Q: The target is an IrrE N-terminal-like domain-containing protein from Bacillales: MKLSYTPTPLETWISHFYKQLGIKTPEELDEHRIARSLGIHLFYKEIPSMAYEFGRFKSITIDKRLPSLVQREHFYHELCHILRHSGRQLMMPAAFRELQEWDARNFTRYAALPLHMLKNYDYKQPEILDILSEQFKVTPELCSDRLLRIKSKLSCNPIRFIS

The starting binder is a nanobody, numbered sequentially along its chain: QVQLQESGGGLVQAGGSLRLSCAASGSSVFPNGVGWYRQAPGKQRELVAHSFDDEDITYADSVKGRFTISRDNAKNTVYLQMNSLKPEDTAVYYCNAADLENIIGIEMYWGQGTQVTVSS

A model of the two together, with the target as the first chain:
Amino acid sequence: MKLSYTPTPLETWISHFYKQLGIKTPEELDEHRIARSLGIHLFYKEIPSMAYEFGRFKSITIDKRLPSLVQREHFYHELCHILRHSGRQLMMPAAFRELQEWDARNFTRYAALPLHMLKNYDYKQPEILDILSEQFKVTPELCSDRLLRIKSKLSCNPIRFIS
Amino acid sequence: QVQLQESGGGLVQAGGSLRLSCAASGSSVFPNGVGWYRQAPGKQRELVAHSFDDEDITYADSVKGRFTISRDNAKNTVYLQMNSLKPEDTAVYYCNAADLENIIGIEMYWGQGTQVTVSS
């Protein structure tokens, strides 16, 4: 796929965020490195994944019962809660909690498969999803979802709403 | 800068049906998240139905099986089909749009609301 895709503001921000941390390649997408750079305590436990914040203390707990590729997706999901939802989750009416979870799913697609790392693949090959999954250490399902949403935007008229 | 206008509210007998519409206008982007909330007198605003990219749909338990959210992207319009209406569905219904691509966080837009009154 030759990308004539225009990044969203959030995608652009994520690429800038990674470049400031010196993260340029899929091999450098390391949750321990990211967490350390942000002052986030990272734990792996036999409990559901969660983000926690109290004062200046920030932590992400990843459910270690999950497959390793799913654990990586959970890291990005909880990272979104720290970066974008901190302090507002407890104050948010329950009716709006689903919006934060949708935001976290969207952020996970962008953060796990950052646009600046996607340009040098042959998207016509039949094994592309397995290649991306292996390179980025996330499930082929997430890779497929990311590519479908990029493809959908490429086919959109500039005045159409994105849905 | 999404501007939202609800329509389709009114008075209906219990067991009846209504279809609410929410038209979006303004600058060029209809946000990924659209939905309906309601507020009865003396109560907090509550979720009725919300749709994210047409694939992630959430309904309040009190309306599951009776209400259906849908979207017509060509008309920039979201709908709420309300069937088997009950007096407890009486409320002002508000359209909501949520922009999740904003770097500063979730940005929400609200309509002015449309009254639904269900008589017994």

How does it sit?

A: Its CDR3 loop reaches from the target's Thr8 and Trp13 to Arg84 and the helix bearing Leu99 and Trp102. CDR2 also meets that helix, while framework residues Tyr37 and Trp110 cover target Phe96. All structures and binding effects here are computed, not measured.

Q: What does changing the binder's isoleucine 103 to proline do?

A: It brings a predicted gain and becomes the running best. Proline keeps isoleucine's packing on target Pro9 and Trp13 and adds a backbone hydrogen bond to Arg84, though two packing contacts elsewhere disappear. Its ring may steady CDR3 in a suitable shape.

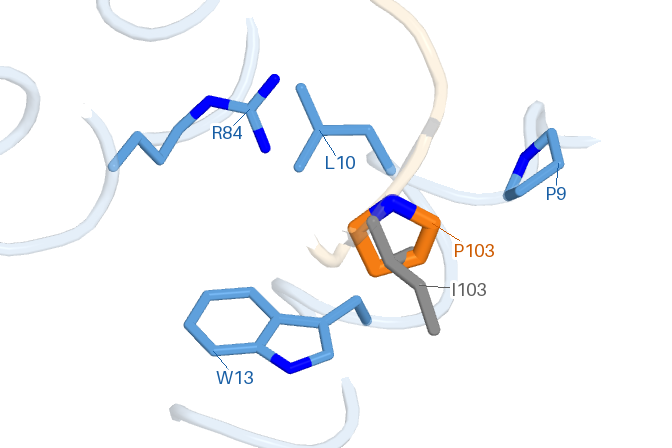
Isoleucine 103 to proline near target Pro9, Trp13 and Arg84, with the old side chain gray, the new orange and target residues blue. Dashes in these pictures mark polar contacts in a single prediction; the text follows the consensus of the predictions, so the two can differ.

Q: Aspartate 56 to tyrosine, with glutamate 101 to serine?

A: Predicted binding is far weaker. In the running best, Asp56 hydrogen-bonds to target Trp102, and Glu101 to target Thr8, Asn106 and Tyr110. This candidate has no reliable placement, and either change could be responsible.

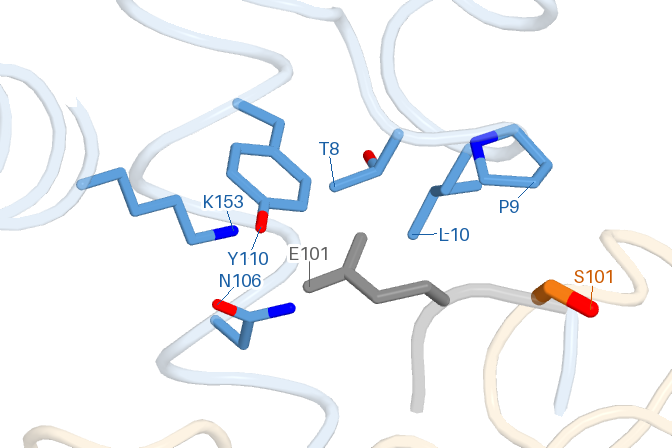
Glutamate 101 to serine, with target Thr8, Asn106 and Tyr110.

Q: Threonine 58 to valine?

A: This is a better predicted binder and the new running best. Threonine only grazes target Glu98, whereas valine packs against it. Swapping a hydroxyl for a methyl probably suits the nonpolar stem of that glutamate.

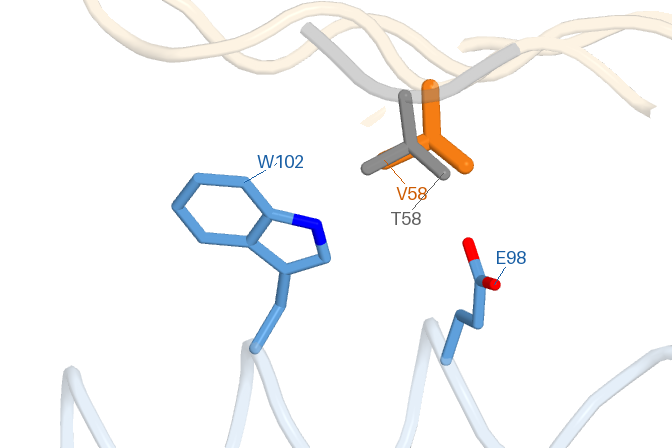
Threonine 58 to valine, with target Glu98 and Trp102.

Q: Asparagine 102 to glutamine, plus proline 103 to aspartate?

A: The pair gives a large predicted loss. Position 102 gives up its backbone hydrogen bond to target Arg84, and position 103 keeps Trp13 but loses Pro9. A charge may fit poorly beside those rings, though the effects cannot be separated.

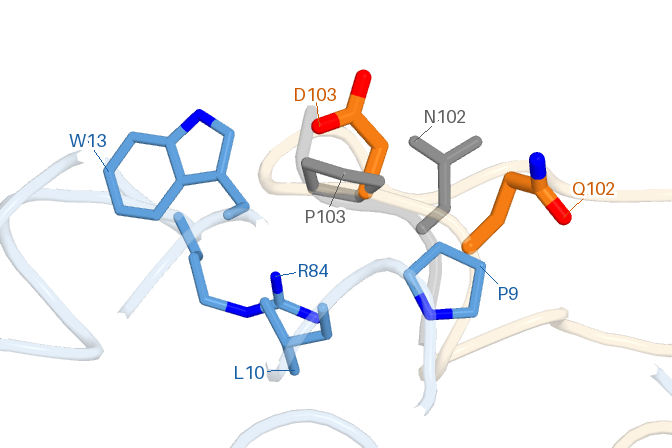
Asparagine 102 to glutamine and proline 103 to aspartate, with target Pro9, Trp13 and Arg84.

Q: Alanine 98 to methionine, and glutamate 101 to asparagine?

A: This is expected to be a much weaker binder. Ala98 rests on target Leu99, where methionine might be crowded, and asparagine lacks Glu101's reach and charge. The candidate's position is too uncertain to test either explanation.

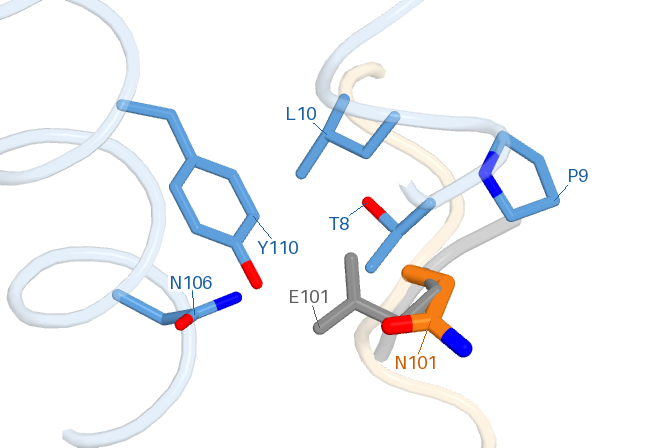
Glutamate 101 to asparagine, overlaid on the earlier pose, with target Thr8, Asn106 and Tyr110.

Q: Glutamate 55 to tyrosine, with aspartate 56 to tryptophan?

A: Predicted binding is weaker. Glu55 packs on target Trp102 and forms salt bridges with Arg109 and Arg149, while tyrosine finds no lasting contact. Trp56 packs on target Trp102, as aspartate does. Removing two acids beside an arginine-rich patch plausibly explains the loss.

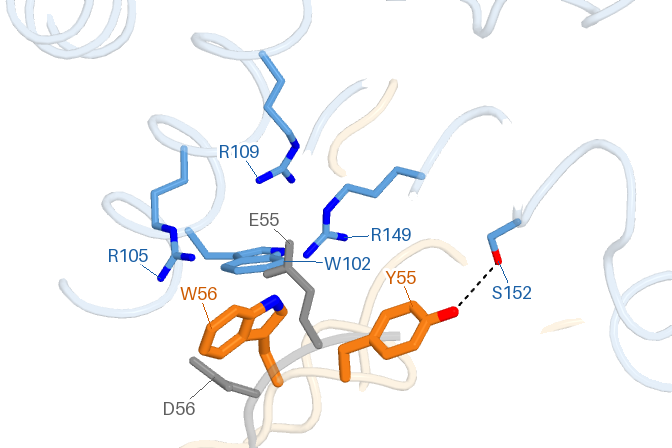
Glutamate 55 to tyrosine and aspartate 56 to tryptophan, with target Trp102, Arg109 and Arg149.

Q: Glutamate 101 to aspartate?

A: That is a predicted loss. Aspartate keeps hydrogen bonds to target Asn106, Tyr110 and the Leu10 backbone, but loses the bond to Thr8 and the packing on Tyr110. With the charge unchanged, being one carbon shorter seems to matter.

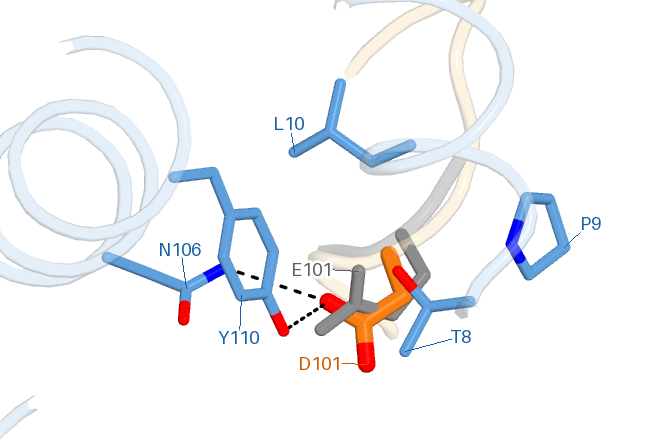
Glutamate 101 to aspartate, with target Thr8, Leu10, Asn106 and Tyr110.

Q: Methionine 108 to proline?

A: It makes a poorer predicted binder. Methionine spans target Phe96 and Leu99, but proline reaches only Phe96. Binder Leu100 also loses its hold on target Arg84 and Asp103, suggesting a distorted loop, despite a new salt bridge from binder Glu107 to target Arg88.

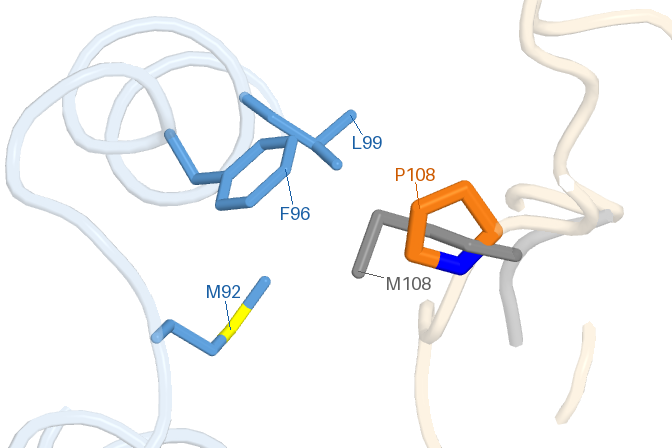
Methionine 108 to proline, with target Phe96 and Leu99.

Q: Glutamate 101 to threonine?

A: The predicted loss is large, and no dependable pose emerges. Short, uncharged threonine presumably cannot bridge target Thr8, Asn106 and Tyr110 as glutamate does. This change stands alone, so losing Glu101 could also account for the serine and asparagine results.

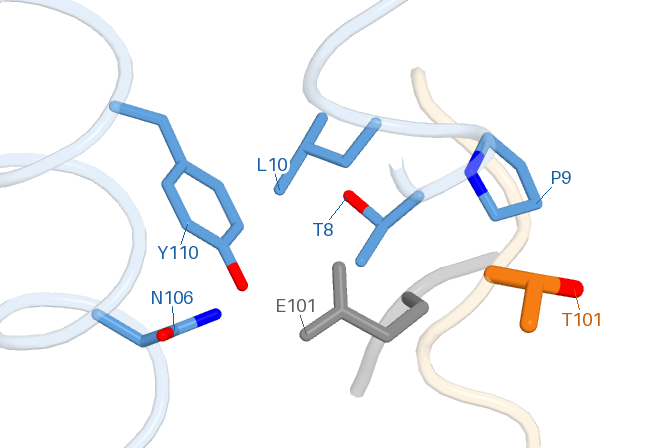
Glutamate 101 to threonine, with target Thr8, Asn106 and Tyr110.

Q: Phenylalanine 52 to isoleucine?

A: Expect a weaker binder. Phenylalanine covers target Leu99 and Trp102, isoleucine only Trp102, and binder Val58 slips off target Glu98. The broad ring apparently fills this space better, and a new hydrogen bond from binder Glu55 to target Ser152 does not compensate.

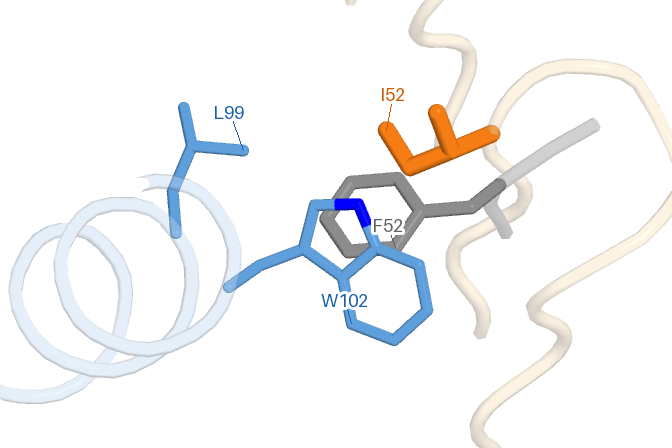
Phenylalanine 52 to isoleucine, with target Leu99 and Trp102.

Q: Serine 28 to isoleucine?

A: Predicted binding is essentially unchanged, so the running best stays. Serine brushes target Arg160 and Phe161, and isoleucine packs on Phe161. That patch lies near the chain's end and may be too mobile to reward extra contact.

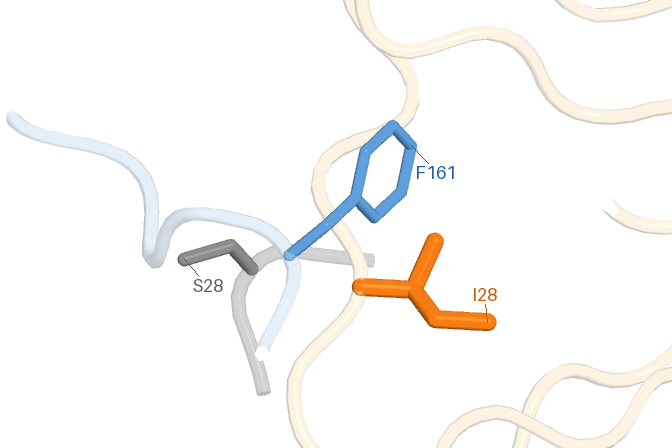
Serine 28 to isoleucine near target Phe161, with the old binder overlaid on the new pose.

Q: Isoleucine 106 to asparagine?

A: Predicted binding becomes much weaker. Isoleucine nestles against target Leu99, Gln100 and Asp103, while asparagine trades all that for a hydrogen bond to Arg84. Nonpolar bulk appears more valuable here, even among polar neighbors.

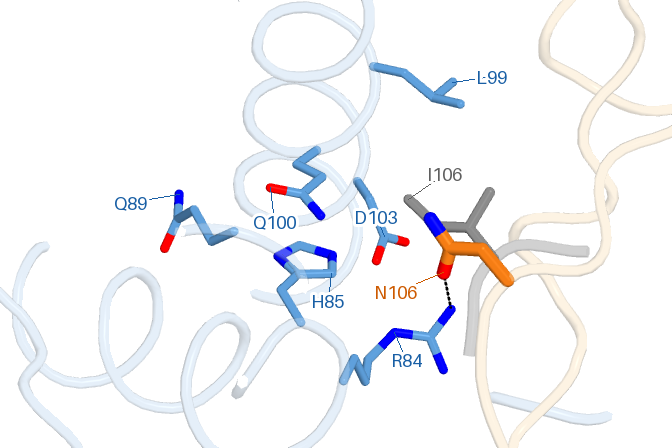
Isoleucine 106 to asparagine, with target Arg84, Leu99, Gln100 and Asp103.

Q: Leucine 100 to glutamine, with isoleucine 104 to phenylalanine?

A: Predicted binding is stronger, and both changes enter the running best. Gln100 keeps the backbone bond to target Arg84 and replaces packing on Asp103 with packing and hydrogen bonds to Asn106 and Trp102, the latter bond to its backbone. Binder Glu101 loses its bond to target Asn106, while binder Asp54 gains a salt bridge to target Arg105. Phe104 merely skims target Trp13 and Arg84, where isoleucine has no stable contact. Glutamine looks the likelier contributor, but is not isolated.

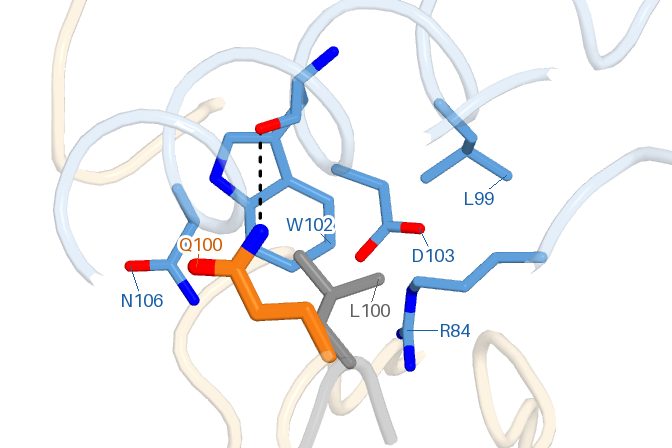
Leucine 100 to glutamine, with target Arg84, Trp102, Asp103 and Asn106.

Q: Glutamine 100 back to leucine, and glycine 105 to threonine?

A: Together they give a predicted loss. Leucine packs on target Leu99, Trp102 and Asp103 but cannot make glutamine's side-chain hydrogen bonds. Thr105, like glycine, hardly meets the target. This fits a useful Gln100, although replacing flexible glycine could also strain the loop.

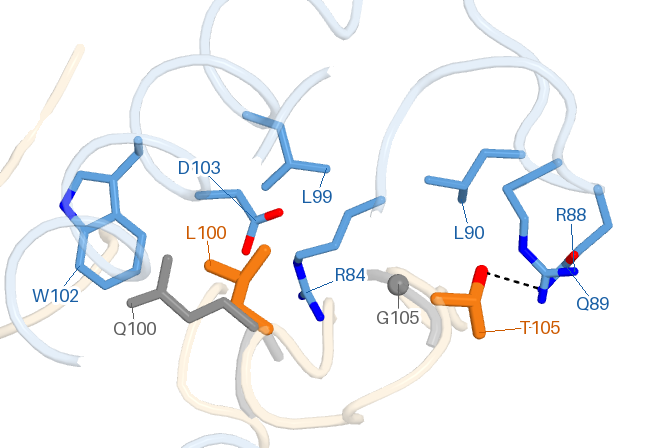
Glutamine 100 to leucine and glycine 105 to threonine, with target Arg84, Arg88, Trp102 and Asp103.

Q: Valine 58 to serine, with glutamine 100 to leucine?

A: This is a far poorer predicted binder. Serine hydrogen-bonds to target Glu98 in place of valine's packing, and binder Phe52 loses contact with that residue too. Leucine again forfeits glutamine's side-chain bonds. Both changes may contribute.

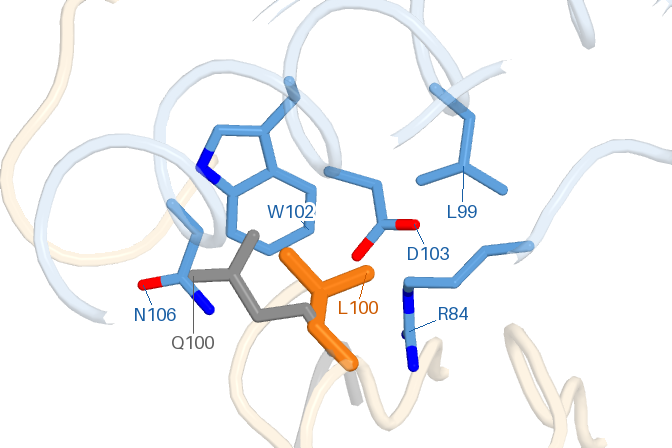
Glutamine 100 to leucine, with target Arg84, Trp102, Asp103 and Asn106.

Q: Which design is best overall?

A: The one carrying Val58, Gln100, Pro103 and Phe104. It is expected to be a much stronger binder than the start, with a confidently modelled interface. Its sequence is: QVQLQESGGGLVQAGGSLRLSCAASGSSVFPNGVGWYRQAPGKQRELVAHSFDDEDIVYADSVKGRFTISRDNAKNTVYLQMNSLKPEDTAVYYCNAADQENPFGIEMYWGQGTQVTVSS

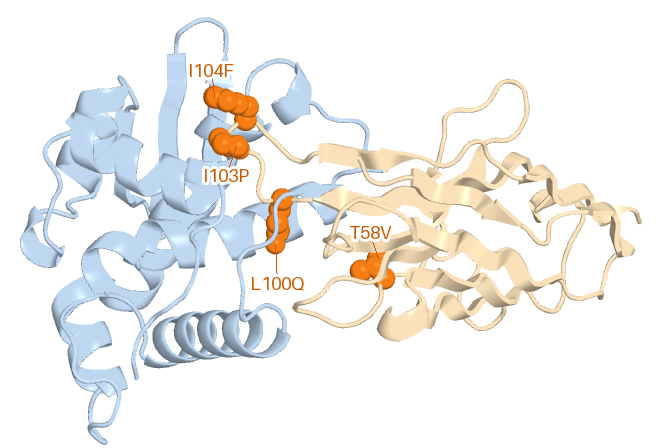
The final complex, target pale blue and binder pale orange, with side chains that differ from the start as orange spheres.

Q: What does this target want from a binder?

A: The predictions favor a long acidic side chain at binder position 101, reaching target Thr8 and Tyr110, and proline at 103 against target Pro9 and Trp13, with CDR3 backbone bonds to Arg84. They favor nonpolar packing by binder Phe52, Val58, Ile106 and Met108 along the target's Phe96-to-Asp103 stretch. More tentatively, they favor glutamine at 100 and CDR2 acids facing the target's arginines. They argue against shortening Glu101, shrinking Phe52, putting proline at 108, or trading snug packing for a lone hydrogen bond.